# Redesigning an antibody against a LysR family protein

The target is a regulatory helix-turn-helix protein of the LysR family, from Stella.

Target sequence: MPSDEDAIRQQLRQRNLEAFRIVCETGSVTRAAERLKLSQPAVSQLIARIERSFGLRLFDRGLGRRLEATPAARALYLDVCRTLDAMARLEAAAVSLAKTRPAVKAGYGSDLSFYGD

Starting antibody Fv, with VH and VL each numbered sequentially: VH: EVQLQESGPSLVKPSQTLSLTCSVTGDSITSGLWSWIRKFPGNKLEYMGYILSMGWTFYHPSLKSRISITRDTSKNQYYLQLNSVTTEDTATYYCARGLLEYWGQGTSVTVSS VL: DIVLTQSPATLSVTPGDSVSLSCRASQSVSNILHWYQQKSHESPRLLIKYASLSMSGIPSRFSGSGSGTDFTLSINSVETEDFGMYFCQQSLNDAFTFGGGTKLEIK

Co-folded model of the target and the binder:
């Protein structure tokens, strides 16, 4: 089995971080499942895996089926938001570059310059 | 596109409670982080606190439990209550979403006898 | 609280000048420092996040730099629509704080 650091690293995927963020914000596996286009059992297993891999209790069961974020989850919440923001920036940059990529076989002096849109 | 709009009284008497509403359109407050900020005369900005849609709150320590932030997800609104106001609470109040990417227009509140 | 100190308090310039605005934090905030512009009768507008990352639609004459405790917002060739207040803000923890602002005004 991978080491504890390897297990944590495997949970630092965009989908996992998005599920964590949405559950922190809503207390709802159902809402996270809806937004991620996943089943509720898939989101529940994902959260349980994150907790086990991090070695942290991140959510407690609140009233009804609501989850409440623990102090550990709140401490990670801003870091997760910033990480997802960075991933979104990378995606936007890649899309922009692909959009401005000159045709290499166009017959004009190809220019790989990026104009920033 | 998210839009936020503050509403509430423009004049409040000292010792009363200031109550403001932030109405959100273009996104649902059933997720996300929802903030209140104020700007004093003299252009000083103060972060007041936030609510997550599940009801978890953070309040800036300087507001010493005078502050309450609540929400009503069915109305897509969240609220500020600031108790026991004084003239030092005169400010423009803003609601904002996320890590302060989207701001409302602001509403001017004067605390005066 | 993490105190953000902005200098100068007022910066008087002629359109076309290039300027730098300073923000110093009382403790390291890594790169988690953001810049806002606020013109008269408007809401603050986020210009730069994470010290150096320009928001979409912000003119290229605005740029940010720095990390840790010392940060700079640079404006190359100031235009008349740039006059107003500029604030730095940190979000390292829940207790977000703003700097006192720099007023950029016409000389």
């Amino acid at each position: 089995m991978p080491s504890d650091e390897d297990a944590i690293r495997q949970q630092l995927r965009q989908r996992n971080l998005e599920a964590f963020r949405i559950v922190c914000e809503t207390g709802s596996v159902t809402r996270a499942a809806e937004r991620l286009k996943l089943s509720q059992p898939a989101v529940s297993q994902l959260i349980a895996r994150i907790e086990r891999s991090f070695g942290l209790r991140l959510f407690d069961r609140g009233l009804g089926r609501r989850l409440e974020a623990t102090p550990a989850a709140r401490a990670l919440y801003l870091d997760v938001c910033r990480t997802l923001d960075a991933m979104a920036r990378l995606e936007a940059a890649a899309v922009s570059l692909a959009k401005t990529r000159p045709a290499v076989k166009a017959g004009y002096g190809s220019d790989l310059s990026f104009y920033g849109d | 596109e998210v839009q936020l709009q503050e509403s509430g009284p423009s004049l409040v008497k000292p010792s009363q409670t200031l109550s403001l509403t932030c109405s959100v359109t273009g996104d649902s407050i059933t997720s996300g982080l929802w903030s209140w900020i104020r700007k004093f005369p003299g252009n000083k900005l103060e972060y007041m606190g936030y609510i997550l849609s599940m009801g978890w709150t953070f309040y800036h320590p300087s507001l010493k439990s005078r502050i309450s932030i609540t929400r009503d997800t069915s109305k897509n609104q969240y609220y500020l209550q600031l108790n026991s106001v004084t003239t030092e609470d005169t400010a423009t109040y803003y609601c904002a979403r996320g890590l302060l990417e989207y701001w409302g227009q602001g509403t001017s509140v004067t605390v005066s006898s | 609280d993490i105190v953000l100190t902005q200098s100068p308090a007022t910066l008087s310039v002629t359109p076309g000048d290039s300027v730098s605005l300073s923000c110093r934090a009382s403790q390291s905030v890594s790169n988690i420092l953001h810049w806002y512009q606020q013109k008269s009768h408007e809401s603050p507008r986020l210009l730069i996040k994470y010290a150096s990352l320009s928001m979409s639609g912000i003119p290229s004459r605005f740029s940010g730099s720095g990390s840790g405790t010392d940060f700079t917002l640079s404006i190359n060739s100031v235009e008349t629509e740039d006059f107003g207040m500029y604030f730095c803000q940190q979000s390292l923890n829940d207790a977000f704080t703003f700097g006192g602002g720099t007023k950029l005004e016409i000389k």

All structures and outcomes here are model predictions, and none has been tested experimentally.

## Design 1

Q: Evaluate VL I32Y: is the predicted binder better, worse or equivalent?

A: Worse. VL I32, in CDR-L1, rests against target R82. With tyrosine there, the antibody has no reliable modelled pose, perhaps because the ring is too large for the space. The starting design remains the incumbent.

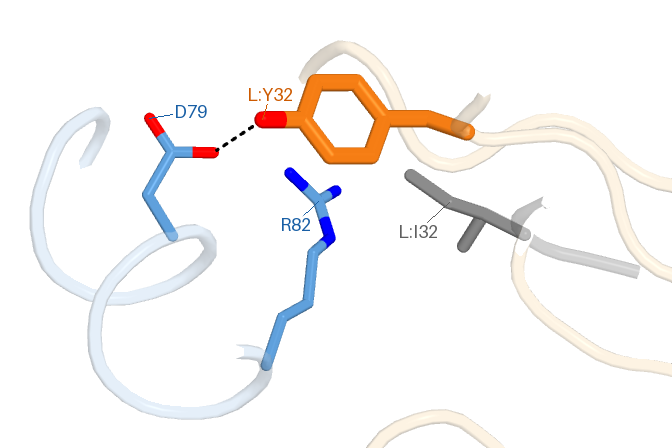
VL I32Y near target D79 and R82, with the old side chain in gray, the new one in orange and target residues in blue. These views use one predicted model apiece and draw its polar contacts as dashes; a bond that most other predictions lack is treated as absent in the text.

## Design 2

Q: Are VH M54R, VH W56Y, VL I32Y and VL L53Y together predicted to weaken or strengthen the antibody's grip?

A: They weaken it in the model. In the incumbent's CDR-H2, VH M54 lies along target E25, T26 and G27, while VH W56 meets target A69 and R74. VL I32 and L53 touch target R82 and R89, respectively. The variant finds no convincing placement and is dropped. Since VL I32Y does harm alone, we learn little about the other substitutions.

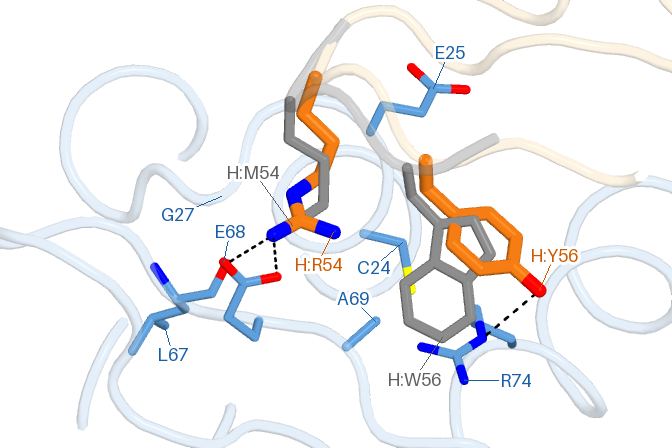
VH M54R and W56Y near target E25, G27, A69 and R74.

## Design 3

Q: Suppose someone swaps in VH G32R. Is that a predicted upgrade for binding?

A: Yes, an upgrade, and it becomes the incumbent. This CDR-H1 position keeps its backbone hydrogen bond to target E25. However, the arginine sits near the like charge of target R21, and VH S31 loses a hydrogen bond to target R35. These contacts do not explain the gain; replacing a flexible glycine may steady the loop.

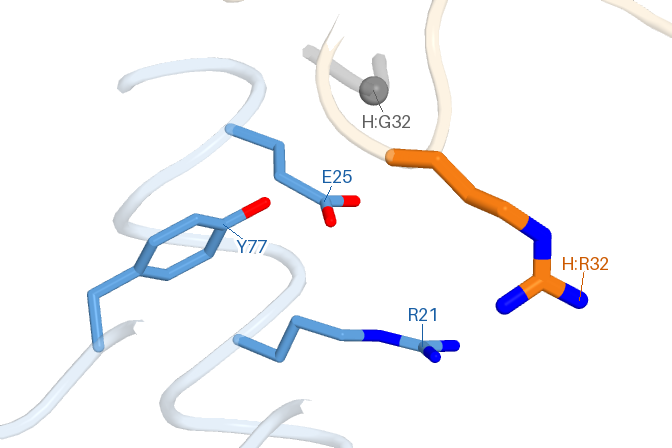
VH G32R near target R21, E25 and Y77.

## Design 4

Q: Evaluate VL I32Y on the new incumbent: better, worse or equivalent in the prediction?

A: Worse, and it is discarded. Isoleucine still leans on target R82, and tyrosine again leaves the pose uncertain. The same result on both backgrounds suggests a local preference for the smaller side chain.

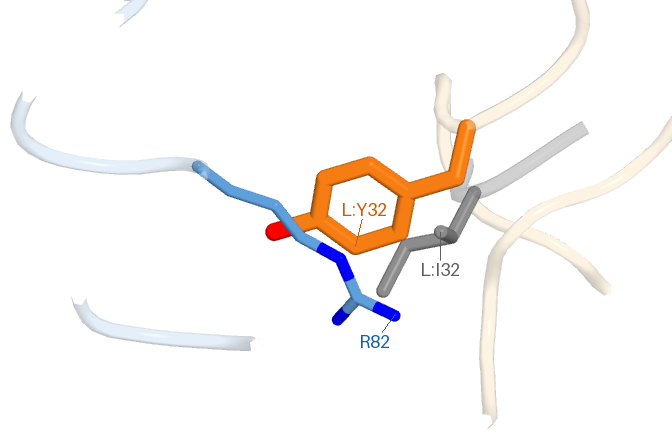
VL I32Y beside target R82.

## Design 5

Q: Does VL S54D weaken or strengthen the modelled grip?

A: Neither: the predicted grip is essentially unchanged. In CDR-L2, the backbone of VL S54 hydrogen-bonds to target R89. Aspartate could in principle pair with that arginine, but it makes no lasting contact with the target. The lost bond seems dispensable, and the incumbent stays.

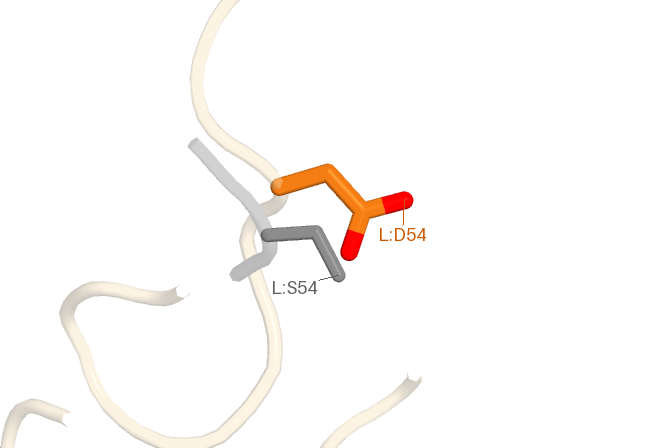
VL S54D, with no target residue close enough to be drawn.

## Design 6

Q: Suppose we try VH T30D. Is that an upgrade for predicted binding?

A: No, more of a wash. VH T30, in CDR-H1, hydrogen-bonds to target R35 through its backbone and side chain. Aspartate instead forms salt bridges with target R31 and R35. The charges match, but the cost of pulling them away from water may cancel the benefit. Threonine stays.

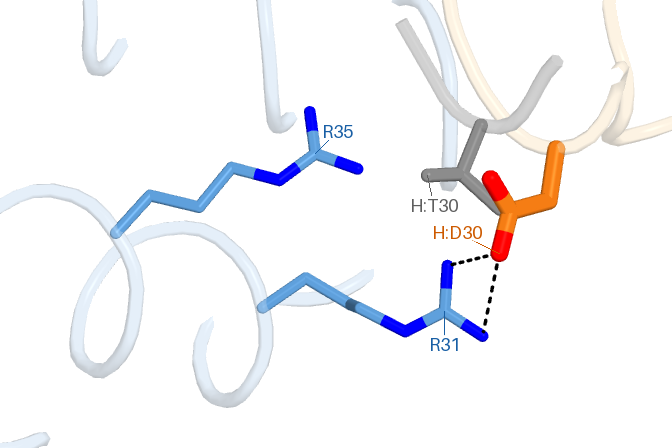
VH T30D beside target R31 and R35.

## Design 7

Q: Evaluate VH S31F: does the model give a better, worse or equivalent binder?

A: A better one. Serine only grazes target E25 and R35, whereas phenylalanine settles against target I22, T26 and R35. Neighboring VH T30 also gains contact with target R31. The ring probably covers nonpolar surface that serine leaves open, which can include the hydrocarbon stem of an arginine. This is the new incumbent.

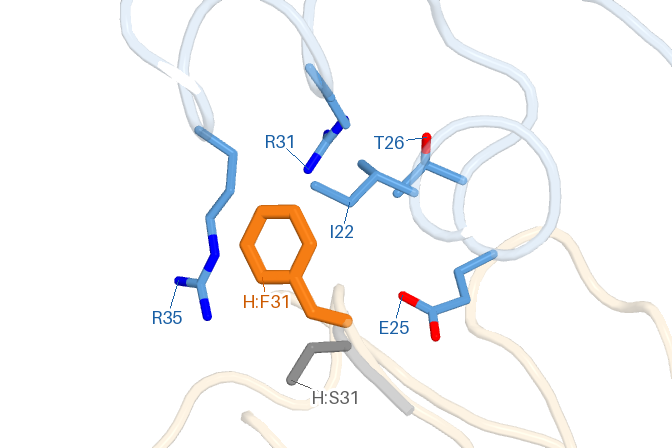
VH S31F among target I22, E25, T26, R31 and R35.

## Design 8

Q: Is VH R32K expected to loosen or tighten the grip?

A: Neither, the predicted grip is about the same. Lysine keeps the backbone hydrogen bond to target E25 and remains near the positive target R35, though it is no longer close to target R21. Arginine's particular head group therefore seems unnecessary, but with no gain the incumbent keeps it.

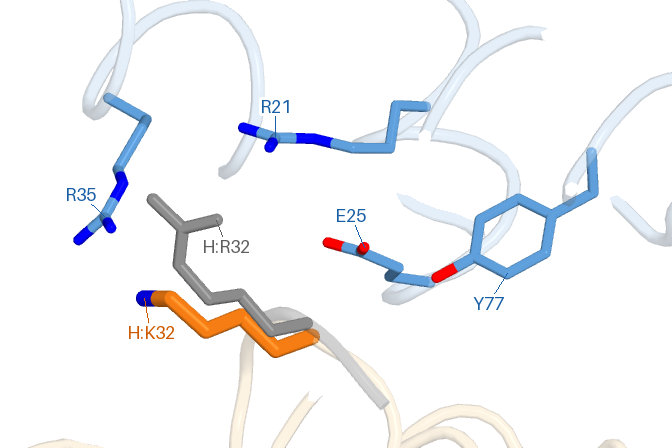
VH R32K near target R21, E25, R35 and Y77.

## Design 9

Q: Suppose VH L52S goes in. Does the model call that an upgrade?

A: No, a large downgrade. VH L52, in CDR-H2, nestles against target E25 and Y77, and with serine the complex cannot be placed with confidence. A small polar side chain likely leaves a gap where leucine spans two target helices. Leucine stays.

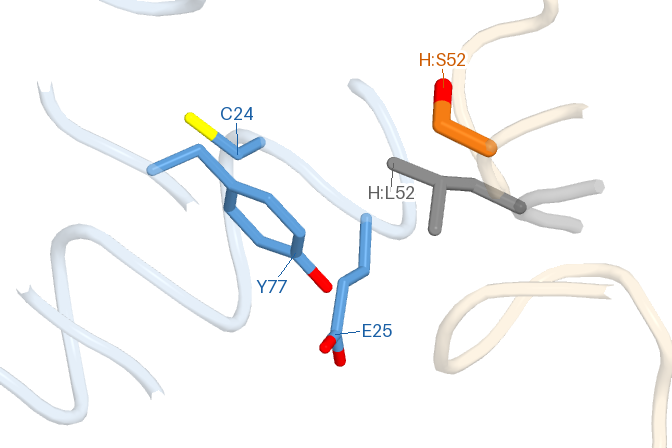
VH L52S near target C24, E25 and Y77.

## Design 10

Q: Evaluate VL N93G: is predicted binding better, worse or equivalent?

A: Far worse, so it is rejected. VL N93, in CDR-L3, only brushes target L78, yet glycine leaves no dependable pose. So faint a contact cannot explain the drop. Glycine may loosen the loop, where VL S91 makes a backbone hydrogen bond to target R82 in the starting design.

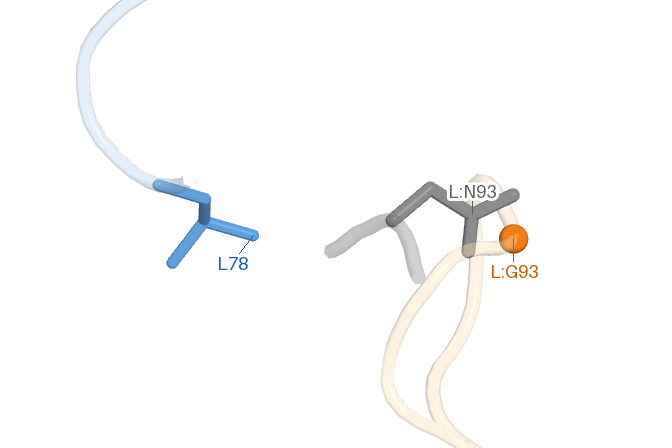
VL N93G near target L78, with the variant laid onto the incumbent's pose.

## Design 11

Q: Does VL N93T weaken or strengthen the computed grip?

A: Neither, it is essentially unchanged in the model. Threonine skims target L78 just as asparagine does. Together with the glycine result, this suggests that the position needs a side chain more for the loop's shape than for any particular contact. The incumbent stands.

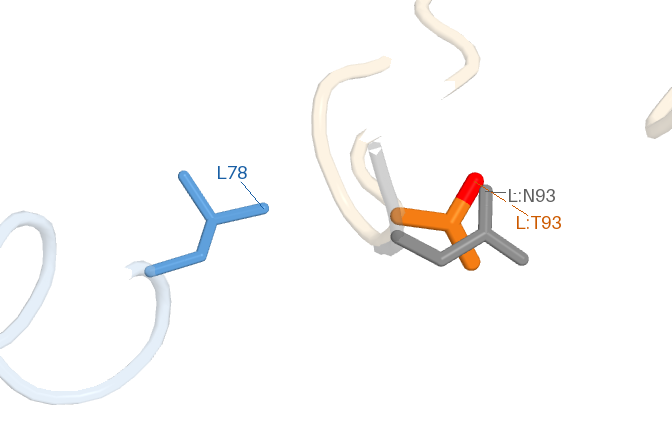
VL N93T near target L78.

## Design 12

Q: Suppose someone swaps in VL Y50K. Is that an expected upgrade for binding?

A: No, a steep downgrade. VL Y50, in CDR-L2, lies against target R82 and hydrogen-bonds to target D85. With lysine, no credible pose emerges. Although lysine might pair with D85, it gives up the flat ring and brings positive charge toward R82, and either could be costly. Tyrosine stays.

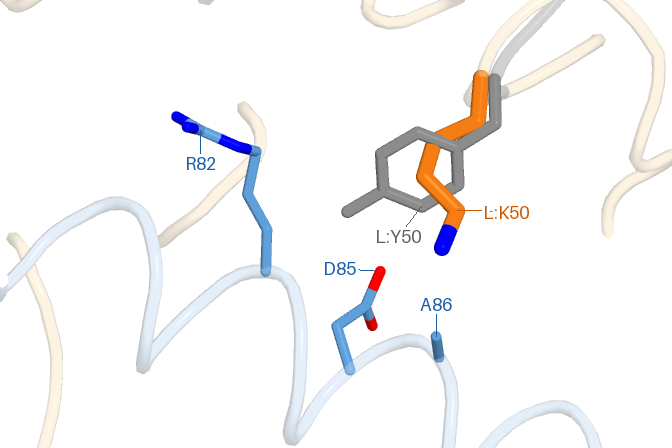
VL Y50K near target R82, D85 and A86, with the variant laid onto the incumbent's pose.

## Design 13

Q: Evaluate VH L33F: better, worse or equivalent as a modelled binder?

A: Better, and it takes over as the incumbent. Leucine at this CDR-H1 position touches target Y77; phenylalanine keeps that contact and reaches target C81. Elsewhere, VL Y50 gains a hydrogen bond to the backbone of target R82 and rests against target D85, while VH S53 loses its backbone-to-backbone bond with target E25. Fuller coverage of a nonpolar patch plausibly outweighs that loss.

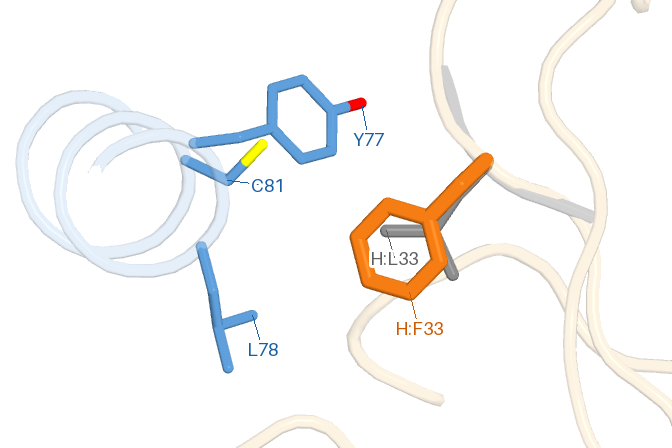
VH L33F beside target Y77, L78 and C81.

## Design 14

Q: Are VH T30S, VH M54S, VH L99F and VL L53Y together predicted to weaken or strengthen the grip?

A: They strengthen it in the model, and all four enter the incumbent.

VH S30 hydrogen-bonds to target R31, which threonine simply touched. VH S54 keeps methionine's backbone bond to target E25 and its contact with T26, and adds a hydrogen bond to the target C24 backbone. In CDR-H3, VH L99 lay against target R82 and D85, whereas F99 meets target L78, C81 and R82. VL Y53 rests on target R89, which leucine scarcely reached.

Elsewhere, VH L52 gains contact with target C24, VH W56 with target A69, and VH S53 recovers its backbone bond to target E25. VH R32 is no longer close to target R21. In exchange, VH F33 loses target C81 and VL Y50 loses its bond to the target R82 backbone. Small polar groups seem to suit the exposed backbone, and rings the helix face, but no single substitution can be credited.

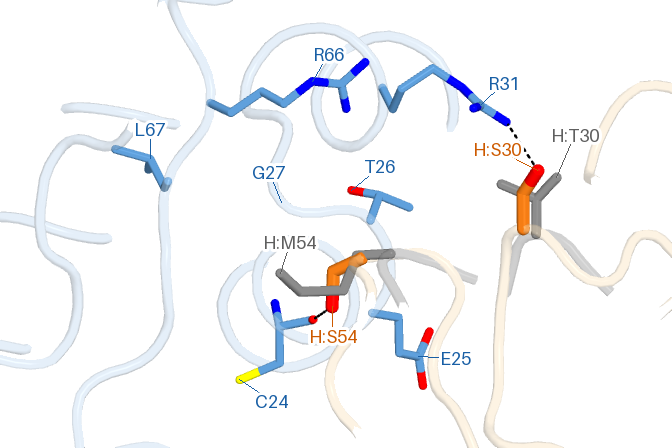
VH M54S and T30S near target C24, E25, T26 and R31.

## Design 15

Q: Suppose we combine VH S53R, VH S54L, VH F99N and VL D94R. Is that a predicted upgrade?

A: No, a major downgrade, and the incumbent holds. VH S53 and S54 hydrogen-bond to the target backbone at E25 and C24, VH F99 covers target L78, C81 and R82, and VL D94 grazes target L78. The variant has no trustworthy pose. Crowding in CDR-H2, the lost ring and added positive charge could each contribute, but their effects cannot be separated.

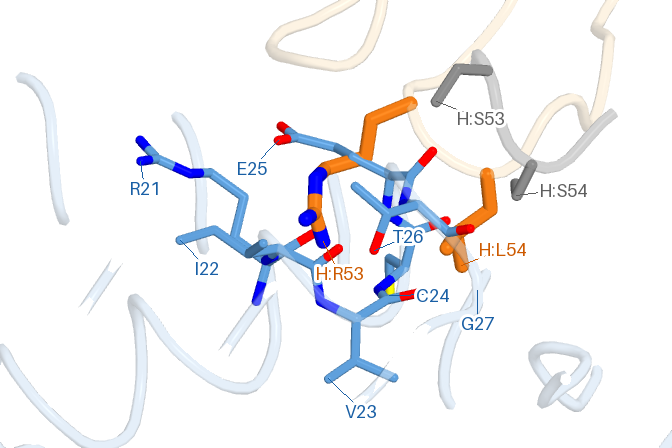
VH S54L and S53R near target C24, E25 and T26, with the variant laid onto the incumbent's pose.

## Design 16

Q: Evaluate VH F31S, VH S54D, VH W56F and VL D94N together: better, worse or equivalent in the prediction?

A: Far worse, and the set is dropped. In the incumbent, VH F31 covers target I22, T26 and R35, and VH W56 spans target C24, A69, R74 and Y77. VH S54 bonds to the target backbone at C24 and E25, while VL D94 just reaches target L78. The variant's placement is unresolved. Undoing the helpful VH S31F probably hurts, as may a smaller ring at VH 56 or an acid near target E25, though none is isolated here.

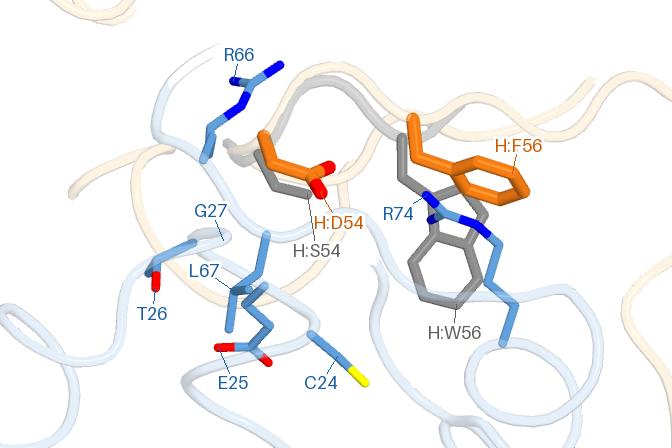
VH S54D and W56F near target C24, E25, T26 and R74.

## What this target wants from a binder

Design 14 is the best overall, with a confidently modelled interface and far better predicted binding than the start. It carries VH T30S, S31F, G32R, L33F, M54S and L99F, plus VL L53Y.

Final sequences: VH: EVQLQESGPSLVKPSQTLSLTCSVTGDSISFRFWSWIRKFPGNKLEYMGYILSSGWTFYHPSLKSRISITRDTSKNQYYLQLNSVTTEDTATYYCARGFLEYWGQGTSVTVSS VL: DIVLTQSPATLSVTPGDSVSLSCRASQSVSNILHWYQQKSHESPRLLIKYASYSMSGIPSRFSGSGSGTDFTLSINSVETEDFGMYFCQQSLNDAFTFGGGTKLEIK

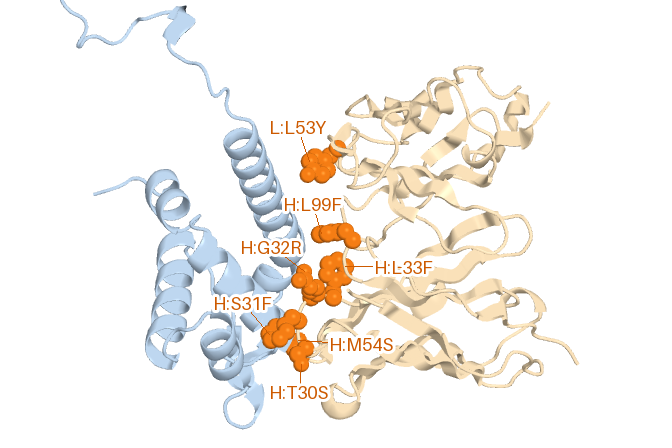
The final complex, with the target in pale blue, the antibody in pale orange and side chains that differ from the start as orange spheres.

Around target C24, E25 and T26, the predictions favor hydrogen bonds from VH 32, 53 and 54, largely through the backbone. Arginine or lysine suits VH 32, and the best design has serines at the other two.

They also favor substantial nonpolar side chains: VH F31 against target I22, T26 and R35, and VH F33 and L52 against target Y77. VH W56, near target R74, and VH F99, over target L78 and C81, fit this pattern, though neither is tested alone.

Along target R82, D85 and R89, the favored design uses the compact VL I32, a salt bridge from VL K49 to D85, and backbone bonds from VL S91 and L92 to R82. Tyrosines at VL 50 and 53 lie against the arginines, with stronger evidence for VL Y50.

The predictions argue against tyrosine at VL 32, serine at VH 52, lysine at VL 50 and glycine at VL 93. Although the site is rich in arginine, aspartate at VH 30 or VL 54 brings no computed gain. Covering its surface with well-placed rings is what the predictions favor more.